# A minibinder against a bacterial repair protein

The target was a bacterial repair protein.

Target sequence: MATIFLSDSEKKELAAAISAAEENTIGEIRVYLEKHCREEPLNRALKVFRQLKMEKTQERTGVLIYVAHDDRKLAIIGDKGIHEKVPENFWDEVKSEMTSNFAEGNFLAGLKLAISRCGDHLHKNFPSRSANPNELSNEVVIGDE

Starting binder: SEREKLIKRAKELKKEIKKGYKKEKSPSKKIVKELDEIAEKLGPEGEDMLYDFILAIQIFFFIQ

Computed backbone of the complex, before any changes:
Amino acid sequence: MATIFLSDSEKKELAAAISAAEENTIGEIRVYLEKHCREEPLNRALKVFRQLKMEKTQERTGVLIYVAHDDRKLAIIGDKGIHEKVPENFWDEVKSEMTSNFAEGNFLAGLKLAISRCGDHLHKNFPSRSANPNELSNEVVIGDE
Amino acid sequence: SEREKLIKRAKELKKEIKKGYKKEKSPSKKIVKELDEIAEKLGPEGEDMLYDFILAIQIFFFIQ
């Protein structure tokens, strides 16, 4: 029987974490979950990034966390705006924290850490002038159906 | 020509990025910035050609 990666309660918790990380920033964070990745993870994650229109941020500050959980593949895409503002080792540190949590089966915790890390830099470097600007409704997207 | 020189440099940088992917490393900020500058000089066609390489991408697998 295929294992459910995150329960419905955990998906709601994840969406809340994304919403909190996006508070007072023009940046956008999305998590895309599916069971299988039947191509190179880079190619699939890039297609998802474009499908979700994440390049359409004002300052090129979209962040996609892509997980093919049954195939145990993970990709993180940061657009050039956020990449320019984070430390050189930032993505490696996020990767390490996620991988450590995922290896212990702590998938929600790993995802929330990544979201929080990205959110800190988005909030600091790309603040919004308006409180609570929520332009997207689908912070967690399920692609395995 | 200037355009040919820019295209050749972009191809070199794309090769470096692909080497990094084999080691599960994102491209450096310097490489991404240089590709972005090349894409701007080449215009909208250049930005389309180099889009995937301007993104900062981490590819890795988790075990267990």

All structures and effects on binding described here were computed, not measured.

## The binder's helices and strand

Round 1 combined Y51I, D52Y and L55N, and predicted binding was sharply reduced. In the starting template, binder Tyr51 lay against target Arg50, Glu55 and Arg60, Asp52 formed a salt bridge with target Arg50, and Leu55 rested on target Ile77 and Asp79. The variant had no reliable pose, but losing both a charge pair and a hydrophobic contact was plausibly costly.

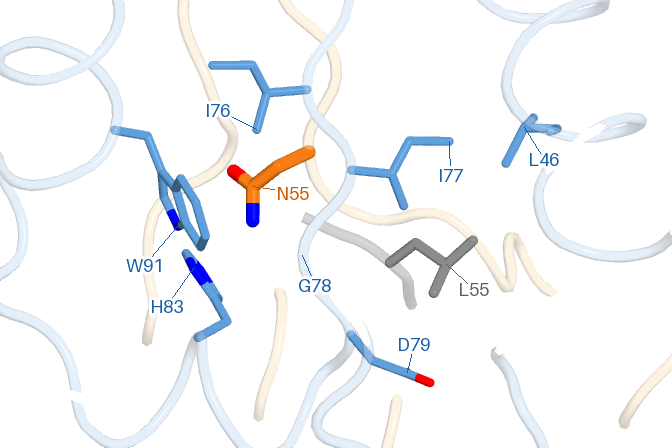
L55N near target Ile77 and Asp79, overlaid on the earlier pose, with the old side chain gray, the new one orange and target residues blue. Each close-up shows one of several predicted models, with close polar atoms joined by dashes; only those that persist from model to model count as bonds in the text.

In round 2, K29Y with I59E was disfavored by the calculation. Lys29, in the binder's second helix, had hydrogen-bonded to the backbone of target Glu84 and Val86, while strand residue Ile59 covered target Pro41 and Leu42. The new pose was uncertain, though a carboxylate would be expected to suit that nonpolar patch poorly.

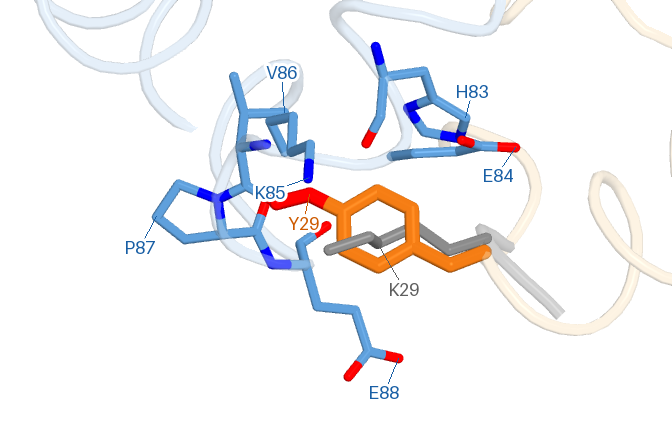
K29Y beside target His83, Glu84 and Val86.

Round 3 paired K29R with I57S and reduced predicted binding, again without a dependable pose. Arginine preserved the charge, whereas serine could hardly replace binder Ile57 against target Leu42, Leu46 and Ile77. That made I57S the likelier culprit, although it was not tested alone.

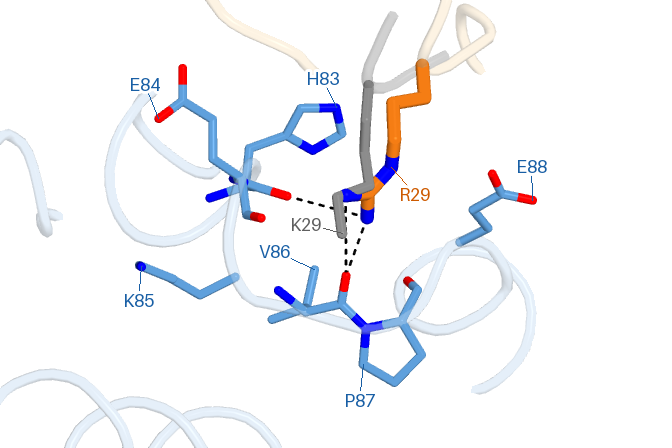
K29R beside target His83, Glu84 and Glu88.

Predicted binding was essentially unchanged by D48E, I59Y and F61Q in round 4. The binder's Tyr59 covered target Pro41 and Leu42 as isoleucine had, and its Glu48 only grazed target Arg50. Gln61 traded the phenyl ring's packing on target Lys73 for faint contacts. The starting template stayed.

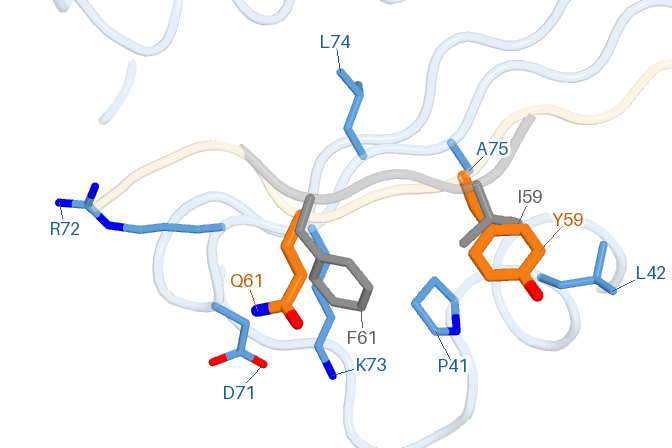
I59Y and F61Q with target Pro41, Leu42 and Lys73.

## The binder's strand and tail

The calculation disfavored round 5, V32D with F62L. Binder Val32 had touched target His83, and Phe62, just beyond the strand, had nestled among target Val67, Arg72, Leu74, Phe102 and Phe107. No trustworthy pose emerged, so neither the added charge nor the smaller side chain could be singled out.

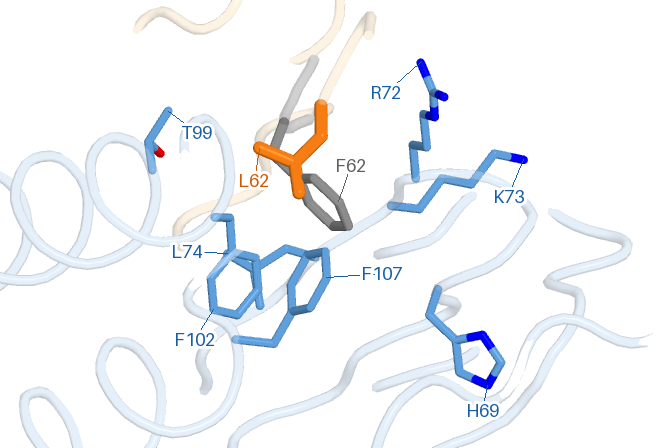
F62L near target Leu74, Phe102 and Phe107.

Round 6, F62D with Q64H, left predicted binding about level, and the template was kept. Asp62 gave up the ring's packing and the backbone bond to target Arg72, and His64 lost glutamine's contact with target Ala103. Binder Ile63 moved onto target Arg72 and Phe102, perhaps compensating.

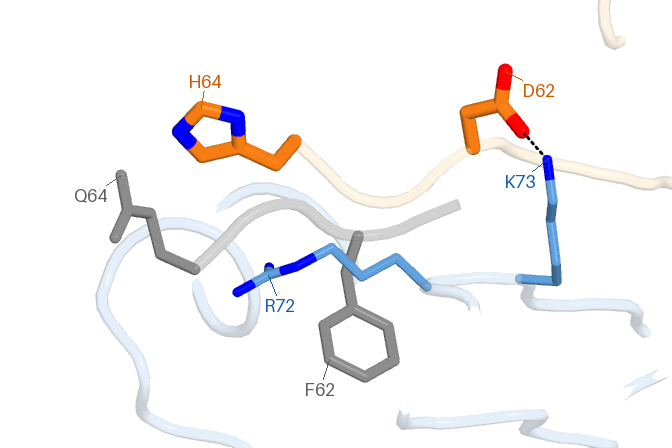
F62D and Q64H near target Arg72 and Lys73, with the old binder overlaid on the new pose.

Round 7 introduced I54M, F60Q and F62Y, which greatly improved predicted binding and became the template. Met54 lay on target Lys80 as isoleucine had. Gln60 kept the backbone bond to target Leu74 and exchanged contact with Ile76 for Thr99. Tyr62 settled against target Arg72, Lys73, Leu74, Thr99 and Phe102, and binder Gln58 gained a hydrogen bond to target Lys95. More polar side chains may have suited this partly polar surface, but no swap was isolated.

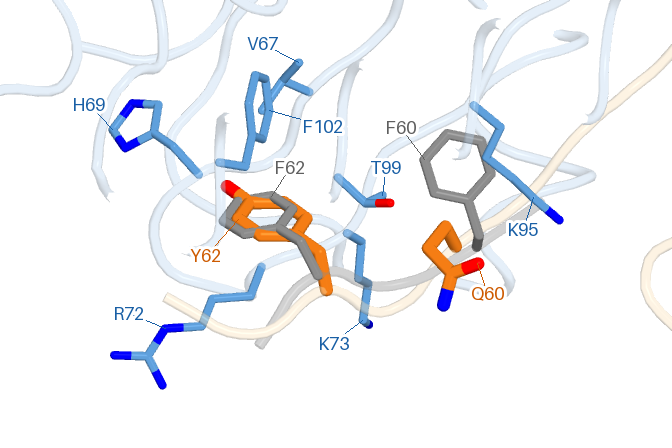
F62Y and F60Q with target Arg72, Lys95, Thr99 and Phe102.

F61Q alone, in round 8, was favored by the calculation and carried forward. The phenyl ring had rested on target Pro41 and Lys73. Glutamine still touched Lys73 and added hydrogen bonds to the backbone of target Asp71 and Arg72, probably the source of the gain. Those bonds had been absent in round 4, suggesting that the benefit depended on neighboring residues.

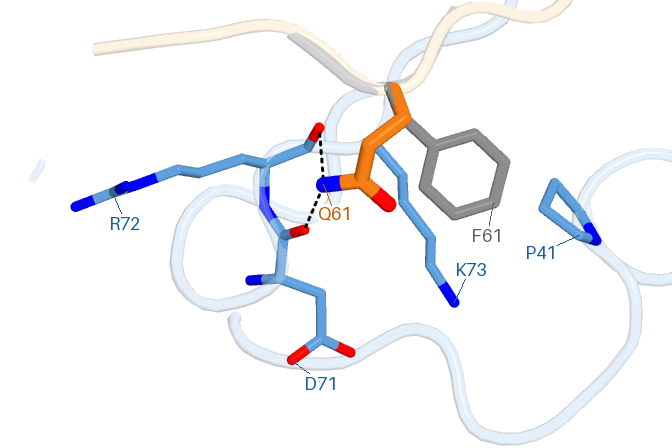
F61Q with target Pro41, Asp71, Arg72 and Lys73.

With M54I, Q58S and Y62F in round 9, predicted binding was reduced. Ile54 and Phe62, both reversions, largely preserved their contacts, while the shorter Ser58 lost the hydrogen bond to target Lys95. The binder's strand also lost packing on target Pro41 and Leu74, so the cost may have been spread over several positions.

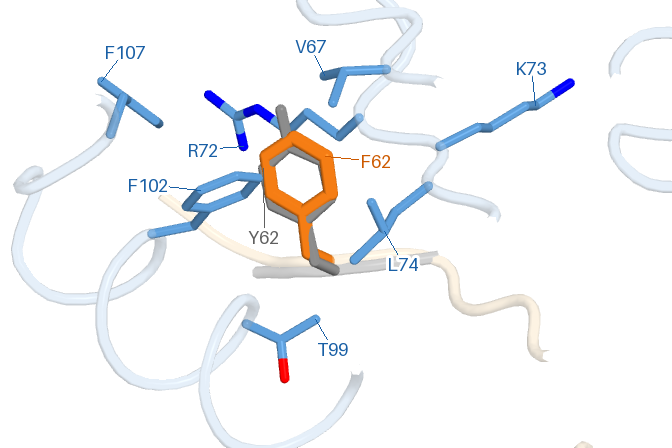
Y62F among target Val67, Leu74, Thr99 and Phe102.

Round 10 brought Y21F, S28M and Q60G, with no appreciable change in predicted binding or replacement of the template. Phe21 still met target Leu42, and Met28, like serine, merely brushed the target. Gly60 lost all side-chain packing but retained the backbone bond to target Leu74, suggesting that the main chain mattered most there.

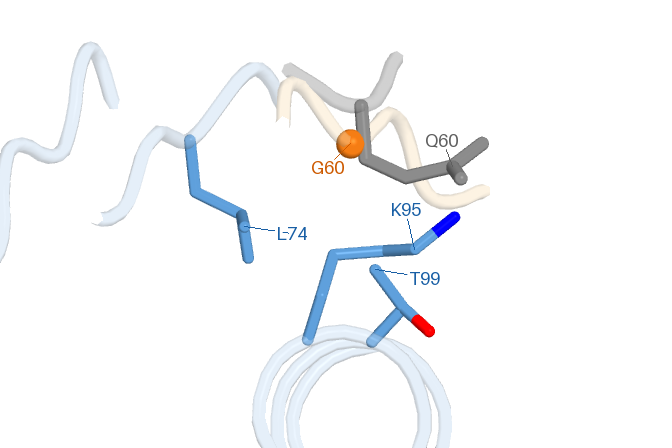
Q60G with target Leu74, Lys95 and Thr99.

Round 11, comprising I59V, Q60H and Y62Q, was disfavored. Val59 still reached target Pro41, and His60 reproduced glutamine's contacts. Gln62, however, kept only its backbone bond to target Arg72, and binder Gln61 lost both hydrogen bonds. In this template, the tyrosine ring may have held its neighbor in place.

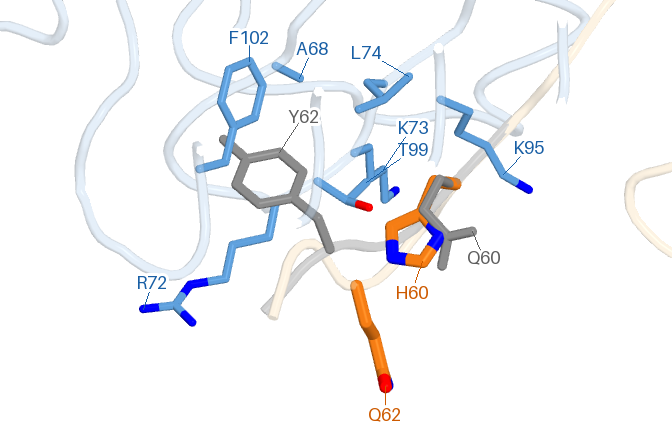
Y62Q and Q60H with target Arg72, Leu74, Lys95 and Phe102.

## Around target Arg50

Predicted binding was steeply reduced in round 12 by V32T, D52Q and I63V. Thr32 leaned more closely on target His83, and Val63 remained as peripheral as isoleucine. Neutral Gln52 still touched target Leu46 but lost the salt bridge to Arg50, while binder Tyr51 lost its contact with Arg50 and its bond to target Arg60. Together with round 1, this pointed to a need for negative charge at position 52.

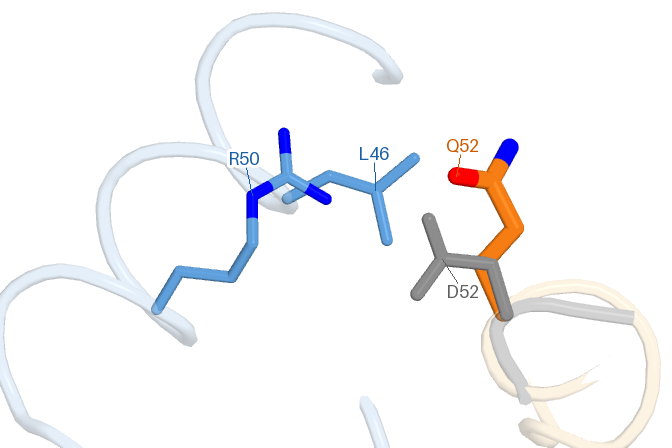
D52Q with target Leu46 and Arg50.

Round 13 applied D48E, F53Y and I59Y; predicted binding was improved, and all three entered the template. In the binder's third helix, the longer Glu48 formed a salt bridge with target Arg50, which Asp48 had not steadily reached. Position 53 made no lasting contact before or after. Tyr59 added target Leu42 to isoleucine's contacts with Pro41 and Ala75. Either gain could have helped, although D48E and I59Y had brought no net benefit in round 4's different setting.

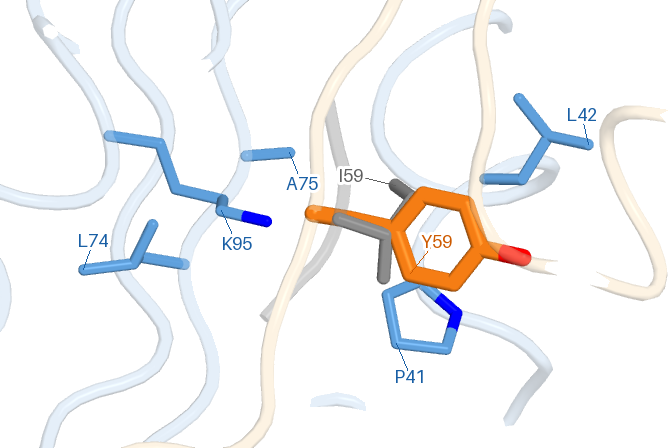
I59Y with target Pro41, Leu42 and Ala75.

## The binder's loops and flanking helices

The calculation disfavored K29F with Y62E in round 14. Phe29 lay against target Lys80, His83 and Glu84 but lost lysine's hydrogen bonds. Glu62 scarcely met target Arg72, forfeiting tyrosine's packing and backbone bond. Either loss could account for the result.

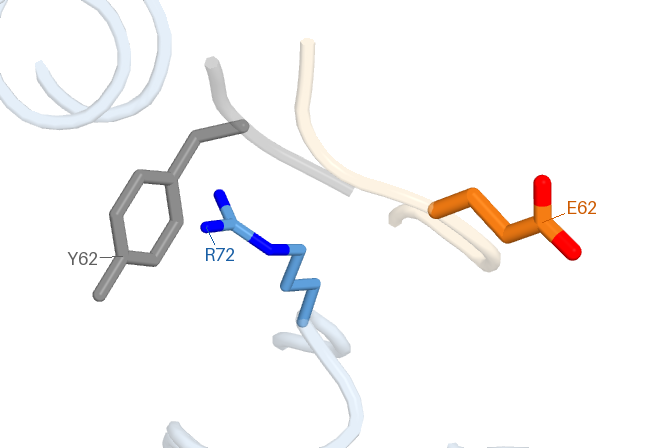
Y62E near target Arg72, with the old binder overlaid on the new pose.

In round 15, P27A and Q64R reduced predicted binding substantially. Ala27 kept the backbone bond to target His83. Terminal Arg64 exchanged packing on target Arg72 and Phe107 for hydrogen bonds to Arg72 and Ala103. These contacts did not explain so large a drop, though removing proline might have loosened the binder's loop.

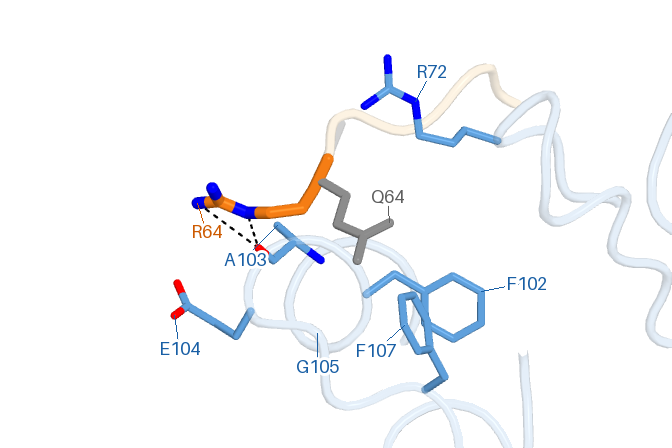
Q64R near target Arg72, Ala103 and Phe107.

E24S with Q58P was favored in round 16 and became the template. Ser24 lightly touched target Lys95, where glutamate had lacked a steady contact. Pro58 surrendered the hydrogen bond to Lys95 but kept the backbone bond to target Ile76, presumably through its carbonyl, and packed against Ile76, Trp91 and Lys95. Its ring may have stiffened the approach to the strand, a benefit serine could not offer in round 9.

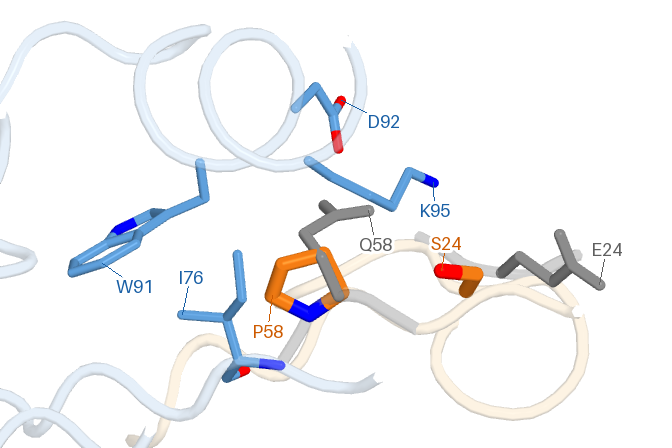
Q58P and E24S with target Ile76, Trp91 and Lys95.

Round 17 combined Y51K, M54D and Y62H, and was strongly disfavored. Lys51 abandoned tyrosine's packing and hydrogen bonds around target Glu55, Arg60 and Asp79. Asp54 gained a salt bridge to target Arg60 but sat near the like-charged Asp79. His62 made only slight contact with target Arg72, and binder Gln61 again lost its bonds to the target backbone. Several anchors seemed to weaken together.

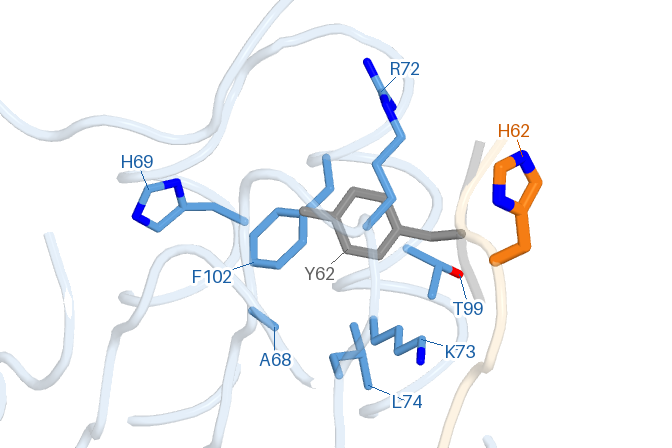
Y62H near target Arg72, Leu74 and Phe102.

## What the target asks of a binder

The round 16 template was the best overall, with a confidently modelled interface and much better predicted binding than the start.

Final binder: SEREKLIKRAKELKKEIKKGYKKSKSPSKKIVKELDEIAEKLGPEGEEMLYDYMLAIPYQQYIQ

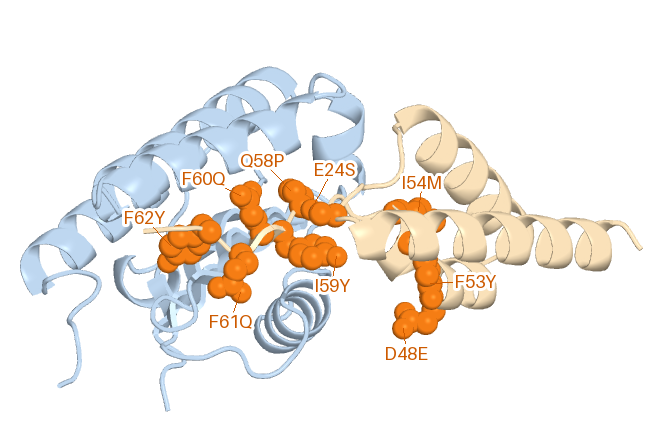
The final complex, with the target pale blue, the binder pale orange and side chains that differ from the start as orange spheres.

The predictions favored an extended segment whose positions 56, 58, 60 and 62 paired backbone to backbone with target Gly78, Ile76, Leu74 and Arg72. Along it, they favored hydrophobic Leu55 and Ile57 on target Ile77, proline at 58, and a nonpolar face at 59 over target Pro41 and Leu42. Position 60 tolerated even glycine. Glutamine at 61, bonding to the target backbone, was the only swap tested alone, and tyrosine at 62 appeared to support it while packing on target Leu74 and Phe102.

On the helices, the predictions favored Tyr51 beside target Arg60, an acidic residue at 52 facing target Arg50, an uncharged side chain at 54, and Lys29 near target Glu84. They argued against polar replacements at 55 and 57, acids at 54 and 59, loss of the charge at 52, and replacement of Tyr62 once Gln61 was present. The pairing of P27A with Q64R was also one to avoid. Because most swaps came in groups, these preferences remained inferences.